Designing a nanobody against Ala-tRNA(Pro) hydrolase

Our target is Ala-tRNA(Pro) hydrolase from Gammaproteobacteria.

Here is its sequence: MEALLSRLGIAFNKVEHPPLPDCQAADRFGLARPGQRIKNLFLRDNYGRQHILLLTTPDKQVDLKALSRQSGLSRLGFASAERLERYLGVAPGAVSLLALAQAPQGTVALWIDEALWQGQDFQCHPLVSHQTLVIPKTGVERFCDHLGIIPKVLAVPSR

And here is the starting nanobody: QVQLVESGGGLVQAGGSLRLSCAASGITVSASNMAWYRQDPGKQRALVARILSSGSAFYDDSVKGRFTISRDNAKNTVHLQMNSLKPEDTAVYYCNAFDLETLEKYWGQGTQVTVSS

The predicted pose of the binder on its target:
Amino acid sequence: MEALLSRLGIAFNKVEHPPLPDCQAADRFGLARPGQRIKNLFLRDNYGRQHILLLTTPDKQVDLKALSRQSGLSRLGFASAERLERYLGVAPGAVSLLALAQAPQGTVALWIDEALWQGQDFQCHPLVSHQTLVIPKTGVERFCDHLGIIPKVLAVPSR
Amino acid sequence: QVQLVESGGGLVQAGGSLRLSCAASGITVSASNMAWYRQDPGKQRALVARILSSGSAFYDDSVKGRFTISRDNAKNTVHLQMNSLKPEDTAVYYCNAFDLETLEKYWGQGTQVTVSS
Repeated sequence: MEALLSRLGIAFNKVEHPPLPDCQAADRFGLARPGQRIKNLFLRDNYGRQHILLLTTPDKQVDLKALSRQSGLSRLGFASAERLERYLGVAPGAVSLLALAQAPQGTVALWIDEALWQGQDFQCHPLVSHQTLVIPKTGVERFCDHLGIIPKVLAVPSR
Repeated sequence: QVQLVESGGGLVQAGGSLRLSCAASGITVSASNMAWYRQDPGKQRALVARILSSGSAFYDDSVKGRFTISRDNAKNTVHLQMNSLKPEDTAVYYCNAFDLETLEKYWGQGTQVTVSS
């Protein structure tokens, strides 16, 4: 995890915590962890030709129909586990912004909920560890620039 | 220093088989996502098969049932068994490694597979 981020000059902090079984357990533990938590949703259009990693706030219930209309795309749906593994190379429970590093160029779009983007630091999970990386907004921007991805920041409708 | 060295390509008649091998050094195959890509002249590389560090394997629809990706952790190698080959399988095949810890991608030199009718 650190090798690429360090090469790009991205400042980040590692936050150690005890192994926690899920995000709900982490919330009940009451840890004051810096940065915004991210919910990752992997979407596809109706034809399966376009794939989107959507980053939103953990408690938002995304209205996919409204999102589709707002964005002028065909009806959006959740991509299958097979598509997630094909394009991002991770299992469904292991989705992270950092998995974009594996995606073939031009195959996965990044959409960021503006409600999430109000934060300045973001909690990202490494692909192979229980640590949390706190990455500043400028670091996320440099990561995207390295990958040739222009994030689309938008108002993500909720149900 | 990571190196991926492909072998096993060549000329084969339609309906035949080939076994591609990728010998890796400087990276642990079992701790990485390993893949085979193909490249047709004038086109971008396309995913053919991937084996995740977990052992789960994924295939492009055009090769399902004909190709099998596997790894030998003791020899730190990845293989692509290519059966029932068709002329449209003709391409340069590349081994690819993605290190899940460092987020770095690595490519081999490529090996030519040519399937004659």

All the structures come from modelling, and every effect on binding is predicted from them rather than measured.

We begin with V29F, in the nanobody's CDR1, numbering each chain sequentially. V29 has no consistent contact with the target. With phenylalanine there, predicted binding is stronger, and this becomes the running best. F29 has no consistent contact either, so the interface doesn't explain the gain.

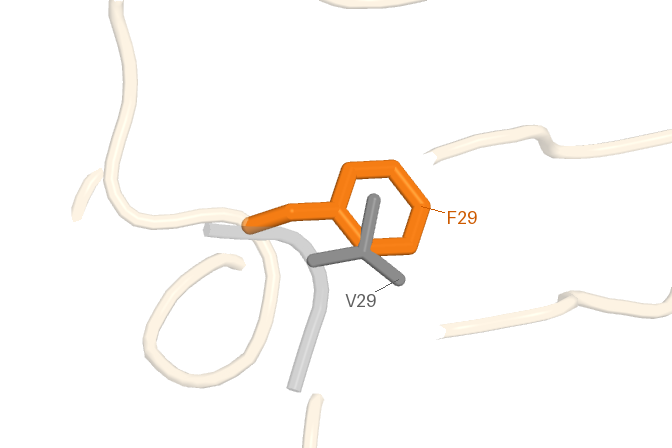
V29F, with the old side chain gray and the new one orange; target residues, blue in these close-ups, are too distant to appear here. The close-ups each come from a single predicted structure, whose polar contacts are dashed; the discussion ignores those that don't recur across predictions.

Round two is L103F, in CDR3, where the leucine rests against the target's L4, L98 and L127. The variant is predicted to bind far more weakly, so the leucine stays. No reliable pose emerges, and we can only suppose that a rigid ring fits this cluster of leucines poorly.

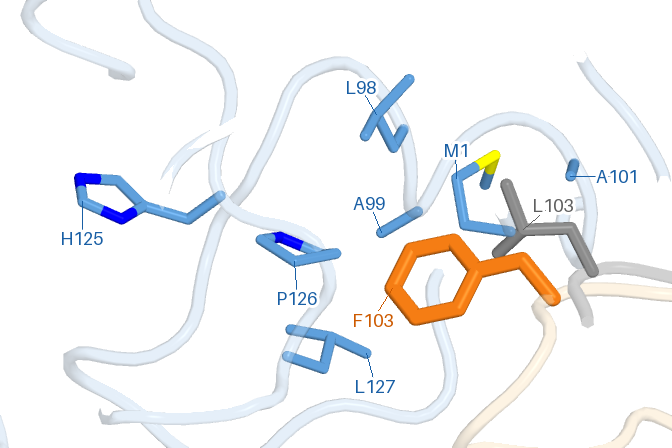
L103F, with target residues including L98, A101 and L127.

Next door, round three makes E104L. The glutamate lies against the target's L4 and forms a salt bridge with its R7. Predicted binding is about the same, and we keep E104. Leucine gives up the bridge but touches both L4 and R7, so perhaps nonpolar contact makes up for the lost charge pair.

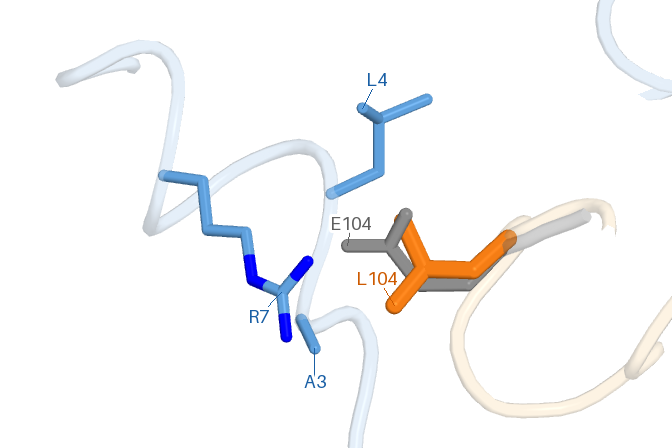
E104L beside the target's A3, L4 and R7.

Round four takes us to CDR2 with R50Y. The arginine hydrogen-bonds to the backbone of the target's R86 and leans on its Q102. Predicted binding is far weaker, and the change is dropped. The model finds no convincing pose. Plausibly, tyrosine cannot replace a long, flexible side chain that donates hydrogen bonds in several directions.

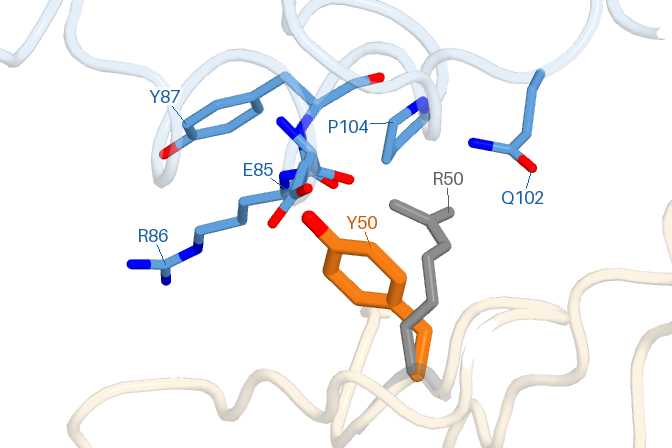
R50Y laid onto the earlier pose, near the target's R86, Y87 and Q102.

Round five combines N33P and L100F. The binder's N33 hydrogen-bonds to the target's Q102 and G89 backbone, while L100 sits against the target's L127 and V128. This pair is predicted to bind much more weakly, and neither change is kept. There is no dependable pose to inspect. Proline cannot make asparagine's hydrogen bonds, which may matter, but we can't separate that from the added bulk at position 100.

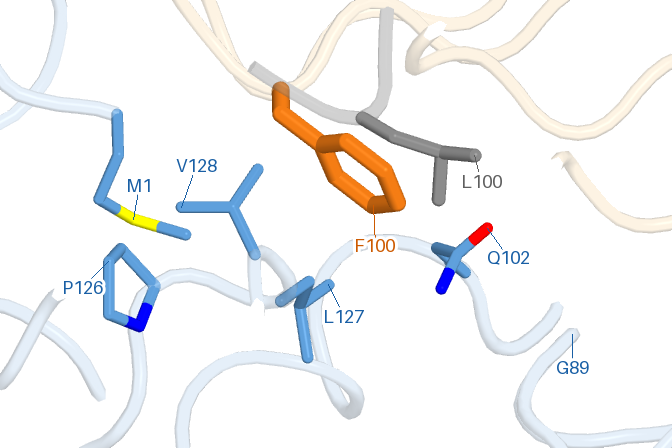
L100F, with target residues including P126, L127 and V128.

In round six we have T28I and S56K. T28 makes no lasting contact, and S56 only grazes the target's E85. Predicted binding is stronger, so both changes join V29F in the running best. K56 now forms a salt bridge with E85. Elsewhere, the binder's R50 reaches the backbone of target Y87, and its D61 pairs with target R86, although its K64 also comes near that positive charge. The bridge to E85 is an appealing explanation, but neither change is tested alone.

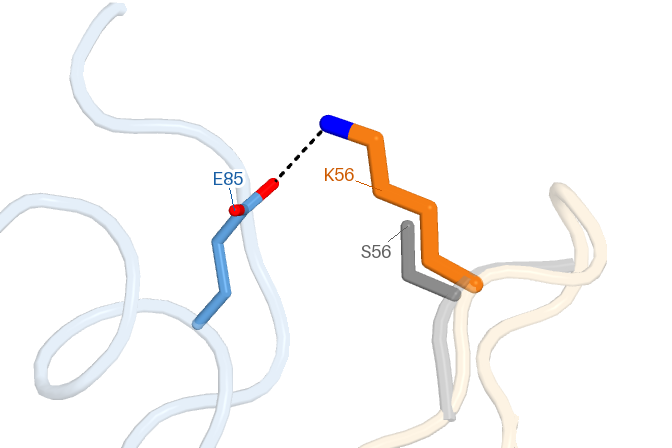
S56K and the target's E85.

Round seven tries R50Y on this new background, where the arginine bonds to the backbone of the target's R86, Y87 and Q102. The variant is predicted to bind far more weakly, and R50 stays. Tyrosine keeps the bond to R86 and touches target P104, but the pose shifts, and despite some new contacts, the binder's N33 loses its bonds to G89 and Q102. That suggests arginine helps hold the nanobody in register.

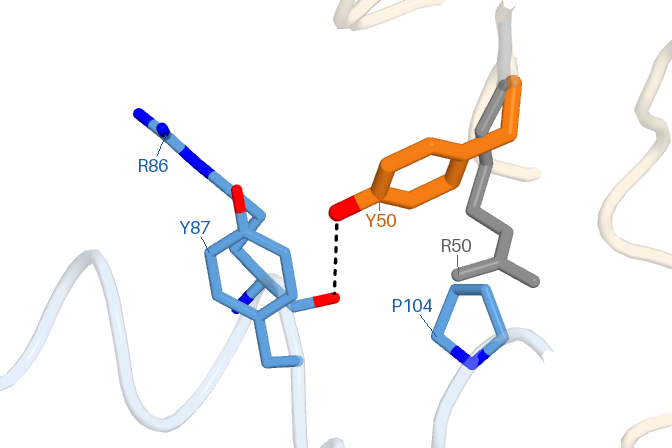
R50Y, with the old binder laid onto the new pose, beside the target's R86, Y87 and P104.

Round eight pairs L52F with F98I. L52 touches the target's G89, and F98 covers its A101, Q102 and L127. Predicted binding is much weaker, so we discard both. F52 touches E85 as well as G89, but I98 hardly reaches Q102, and the binder's N33 and R50 lose bonds to the target backbone. Losing the ring's broad surface is a likely cause, though F52 may contribute.

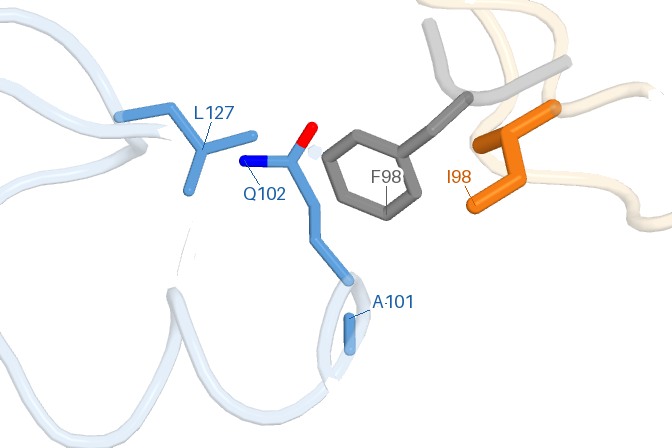
F98I beside the target's A101, Q102 and L127.

For round nine, the changes are T102V and K105L. T102 rests on the target's A3 and bonds backbone to backbone with A3 and L4, while K105 bonds to the backbone of target A101. Together they make predicted binding far weaker, and neither is carried forward. Both new side chains merely brush the target, and the binder's Y37 and R50 lose contacts too. Removing these polar groups may unsettle CDR3.

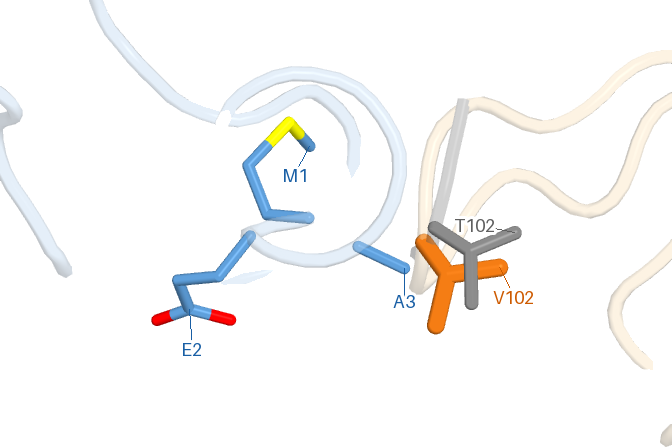
T102V, made alongside K105L, near the target's M1, E2 and A3.

Round ten takes T102V alone, starting from the same contacts with target A3 and L4. It is predicted to bind far more weakly even by itself, so threonine stays. Valine still touches A3 and bonds to L4, but the backbone bond to A3 is gone, as is the contact between binder Y37 and target P104. The two side chains are nearly the same size, so threonine's hydroxyl may help shape the loop for backbone pairing.

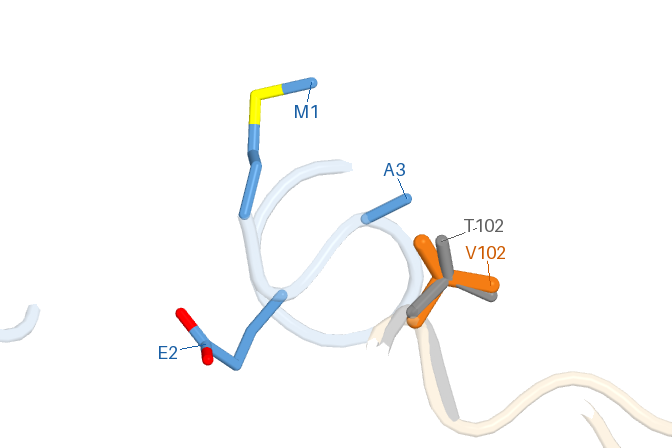
T102V alone, near the target's M1, E2 and A3.

Round eleven is F58A, in CDR2. The ring lies along a target helix, against E82, E85 and R86. The alanine variant is predicted to bind more tightly and becomes the running best. A58 still touches E85 and R86. The binder's L52 gains target V90, and R50 trades its bond to the Y87 backbone for one to the Q102 side chain. Perhaps removing a bulky ring from this charged surface lets its neighbours settle in.

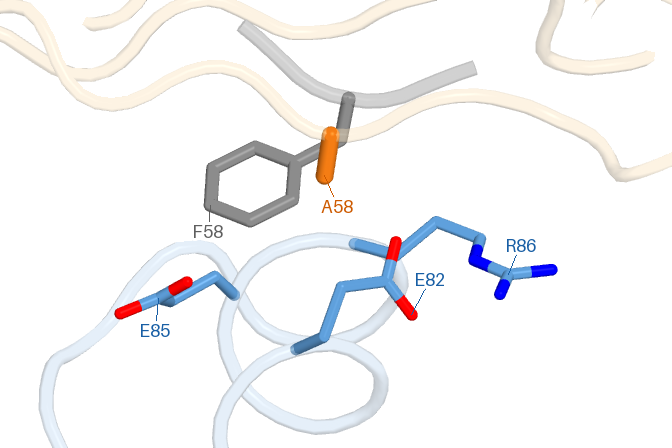
F58A against the target's E82, E85 and R86.

Round twelve brings L52T and E101W. L52 now contacts the target's E85, G89 and V90, and E101 touches its V128. Predicted binding is much weaker, and the running best stands. Tryptophan reaches both V128 and S129, but threonine only skims G89. The lost leucine packing could be responsible, though we can't rule out the tryptophan.

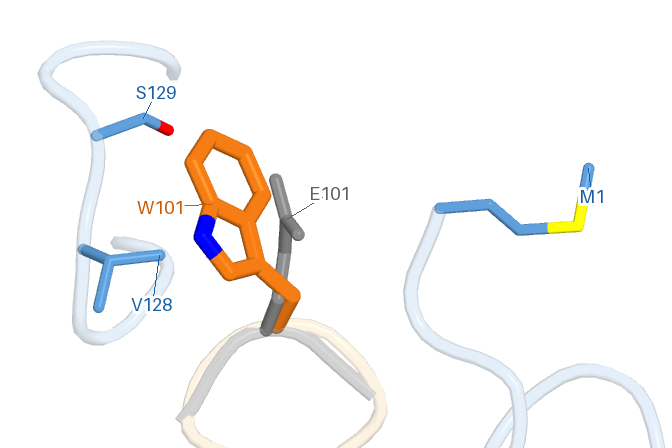
E101W with the target's M1, V128 and S129.

Round thirteen makes L103W, replacing a leucine that sits among the target's E2, L4, L98 and L127. This design is predicted to bind more weakly and is set aside. Tryptophan reaches further, to target M1, A101, P126 and F143, but the binder's L100 comes off L127 and V128, and R50 loses its bond to the Q102 side chain. The big ring seems to win its contacts at the expense of others.

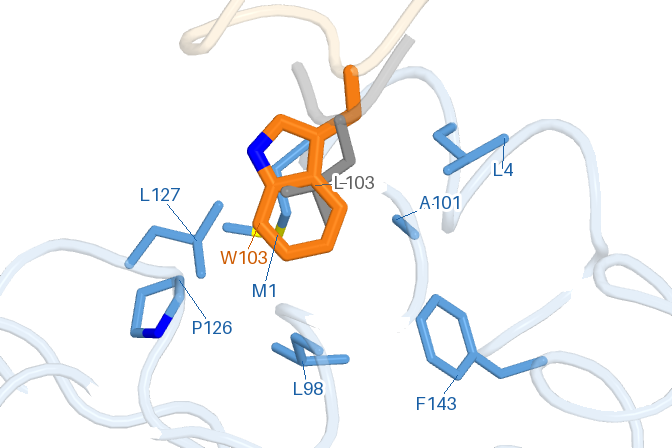
L103W among target residues including L4, L98, L127 and F143.

In round fourteen, R50P comes with F98W. R50 bonds to the target's R86 backbone and to Q102, and F98 lies over target A101, Q102 and L127. Predicted binding is far weaker, so neither is kept. The nanobody adopts a different pose, with P50 against target P104 and W98 bonding to the backbone of Q102 and A103. Losing arginine's hydrogen bonds would fit what we saw with tyrosine, but either change could contribute.

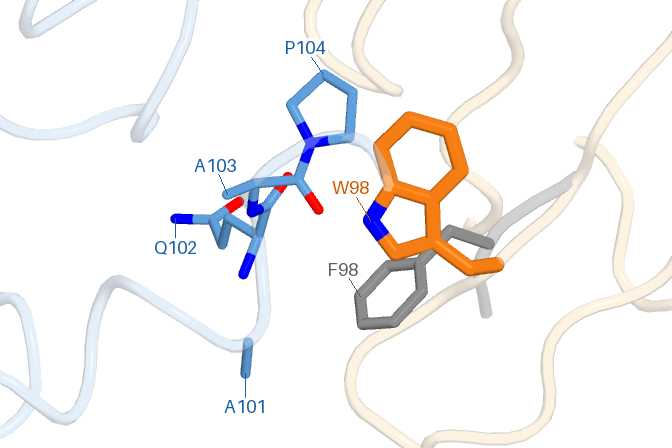
F98W, with the old binder laid onto the new pose, beside target residues A101 to P104.

Round fifteen is L103N, which puts a polar side chain where leucine meets the target's E2, L4, L98 and L127. Predicted binding is weaker, and we keep leucine. Asparagine leaves those partners to touch target M1 and bond to its backbone, and the binder's T102 loses its pairing with A3 and L4. Taken with the two aromatic replacements, this suggests a site that prefers a hydrophobic side chain of moderate size.

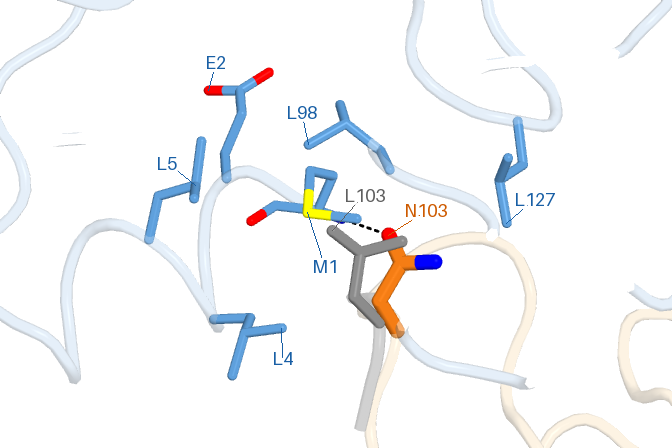
L103N with target residues including M1, L4, L98 and L127.

Round sixteen combines R50E and F98M. Again, arginine starts out bonded to target R86 and Q102, and phenylalanine rests on A101, Q102 and L127. The variant is predicted to bind much more weakly, and both changes are dropped. With no trustworthy pose, we have only chemistry to go on: glutamate cannot donate hydrogen bonds to backbone carbonyls as arginine does, and methionine lacks the flat ring.

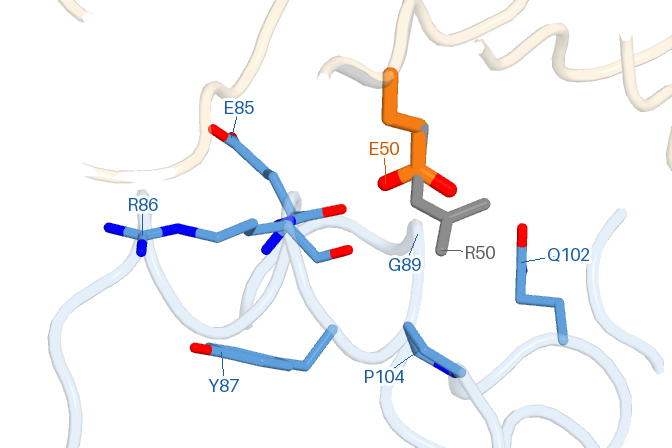
R50E laid onto the earlier pose, near target residues including E85, R86 and Q102.

So the best design overall comes from round eleven and carries T28I, V29F, S56K and F58A. It is predicted to bind far more tightly than the starting nanobody, with a confidently modelled interface.

Here is its sequence: QVQLVESGGGLVQAGGSLRLSCAASGIIFSASNMAWYRQDPGKQRALVARILSSGKAAYDDSVKGRFTISRDNAKNTVHLQMNSLKPEDTAVYYCNAFDLETLEKYWGQGTQVTVSS

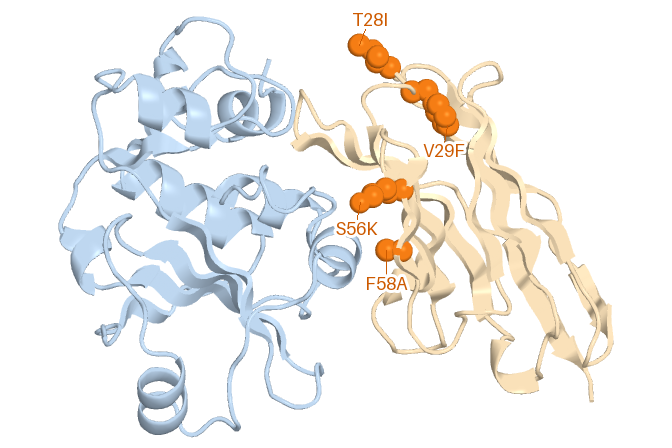
The whole final complex, with the target pale blue, the binder pale orange and the side chains changed by T28I, V29F, S56K and F58A as orange spheres.

What does this target want from a binder? In CDR3, the predictions favor leucine at 103 for the patch formed by the target's L4, L98 and L127, and threonine at 102, where the loop pairs with the target's N-terminal backbone. Position 104 accepts either glutamate or leucine. In CDR2, they favor arginine at 50, donating hydrogen bonds to the target's R86 backbone and Q102, and a small alanine at 58. The packing of binder L52, F98 and L100 and the hydrogen bonds of N33 and K105 also look worth keeping, though these positions are only changed in pairs. Lysine at 56, facing target E85, is favored together with isoleucine at 28, and phenylalanine at 29 helps for reasons the contacts don't reveal.

The predictions argue against aromatic rings or asparagine at 103, valine at 102, and giving up R50. Above all, they favor side chains that leave their neighbours' contacts intact over those that simply touch more of the target.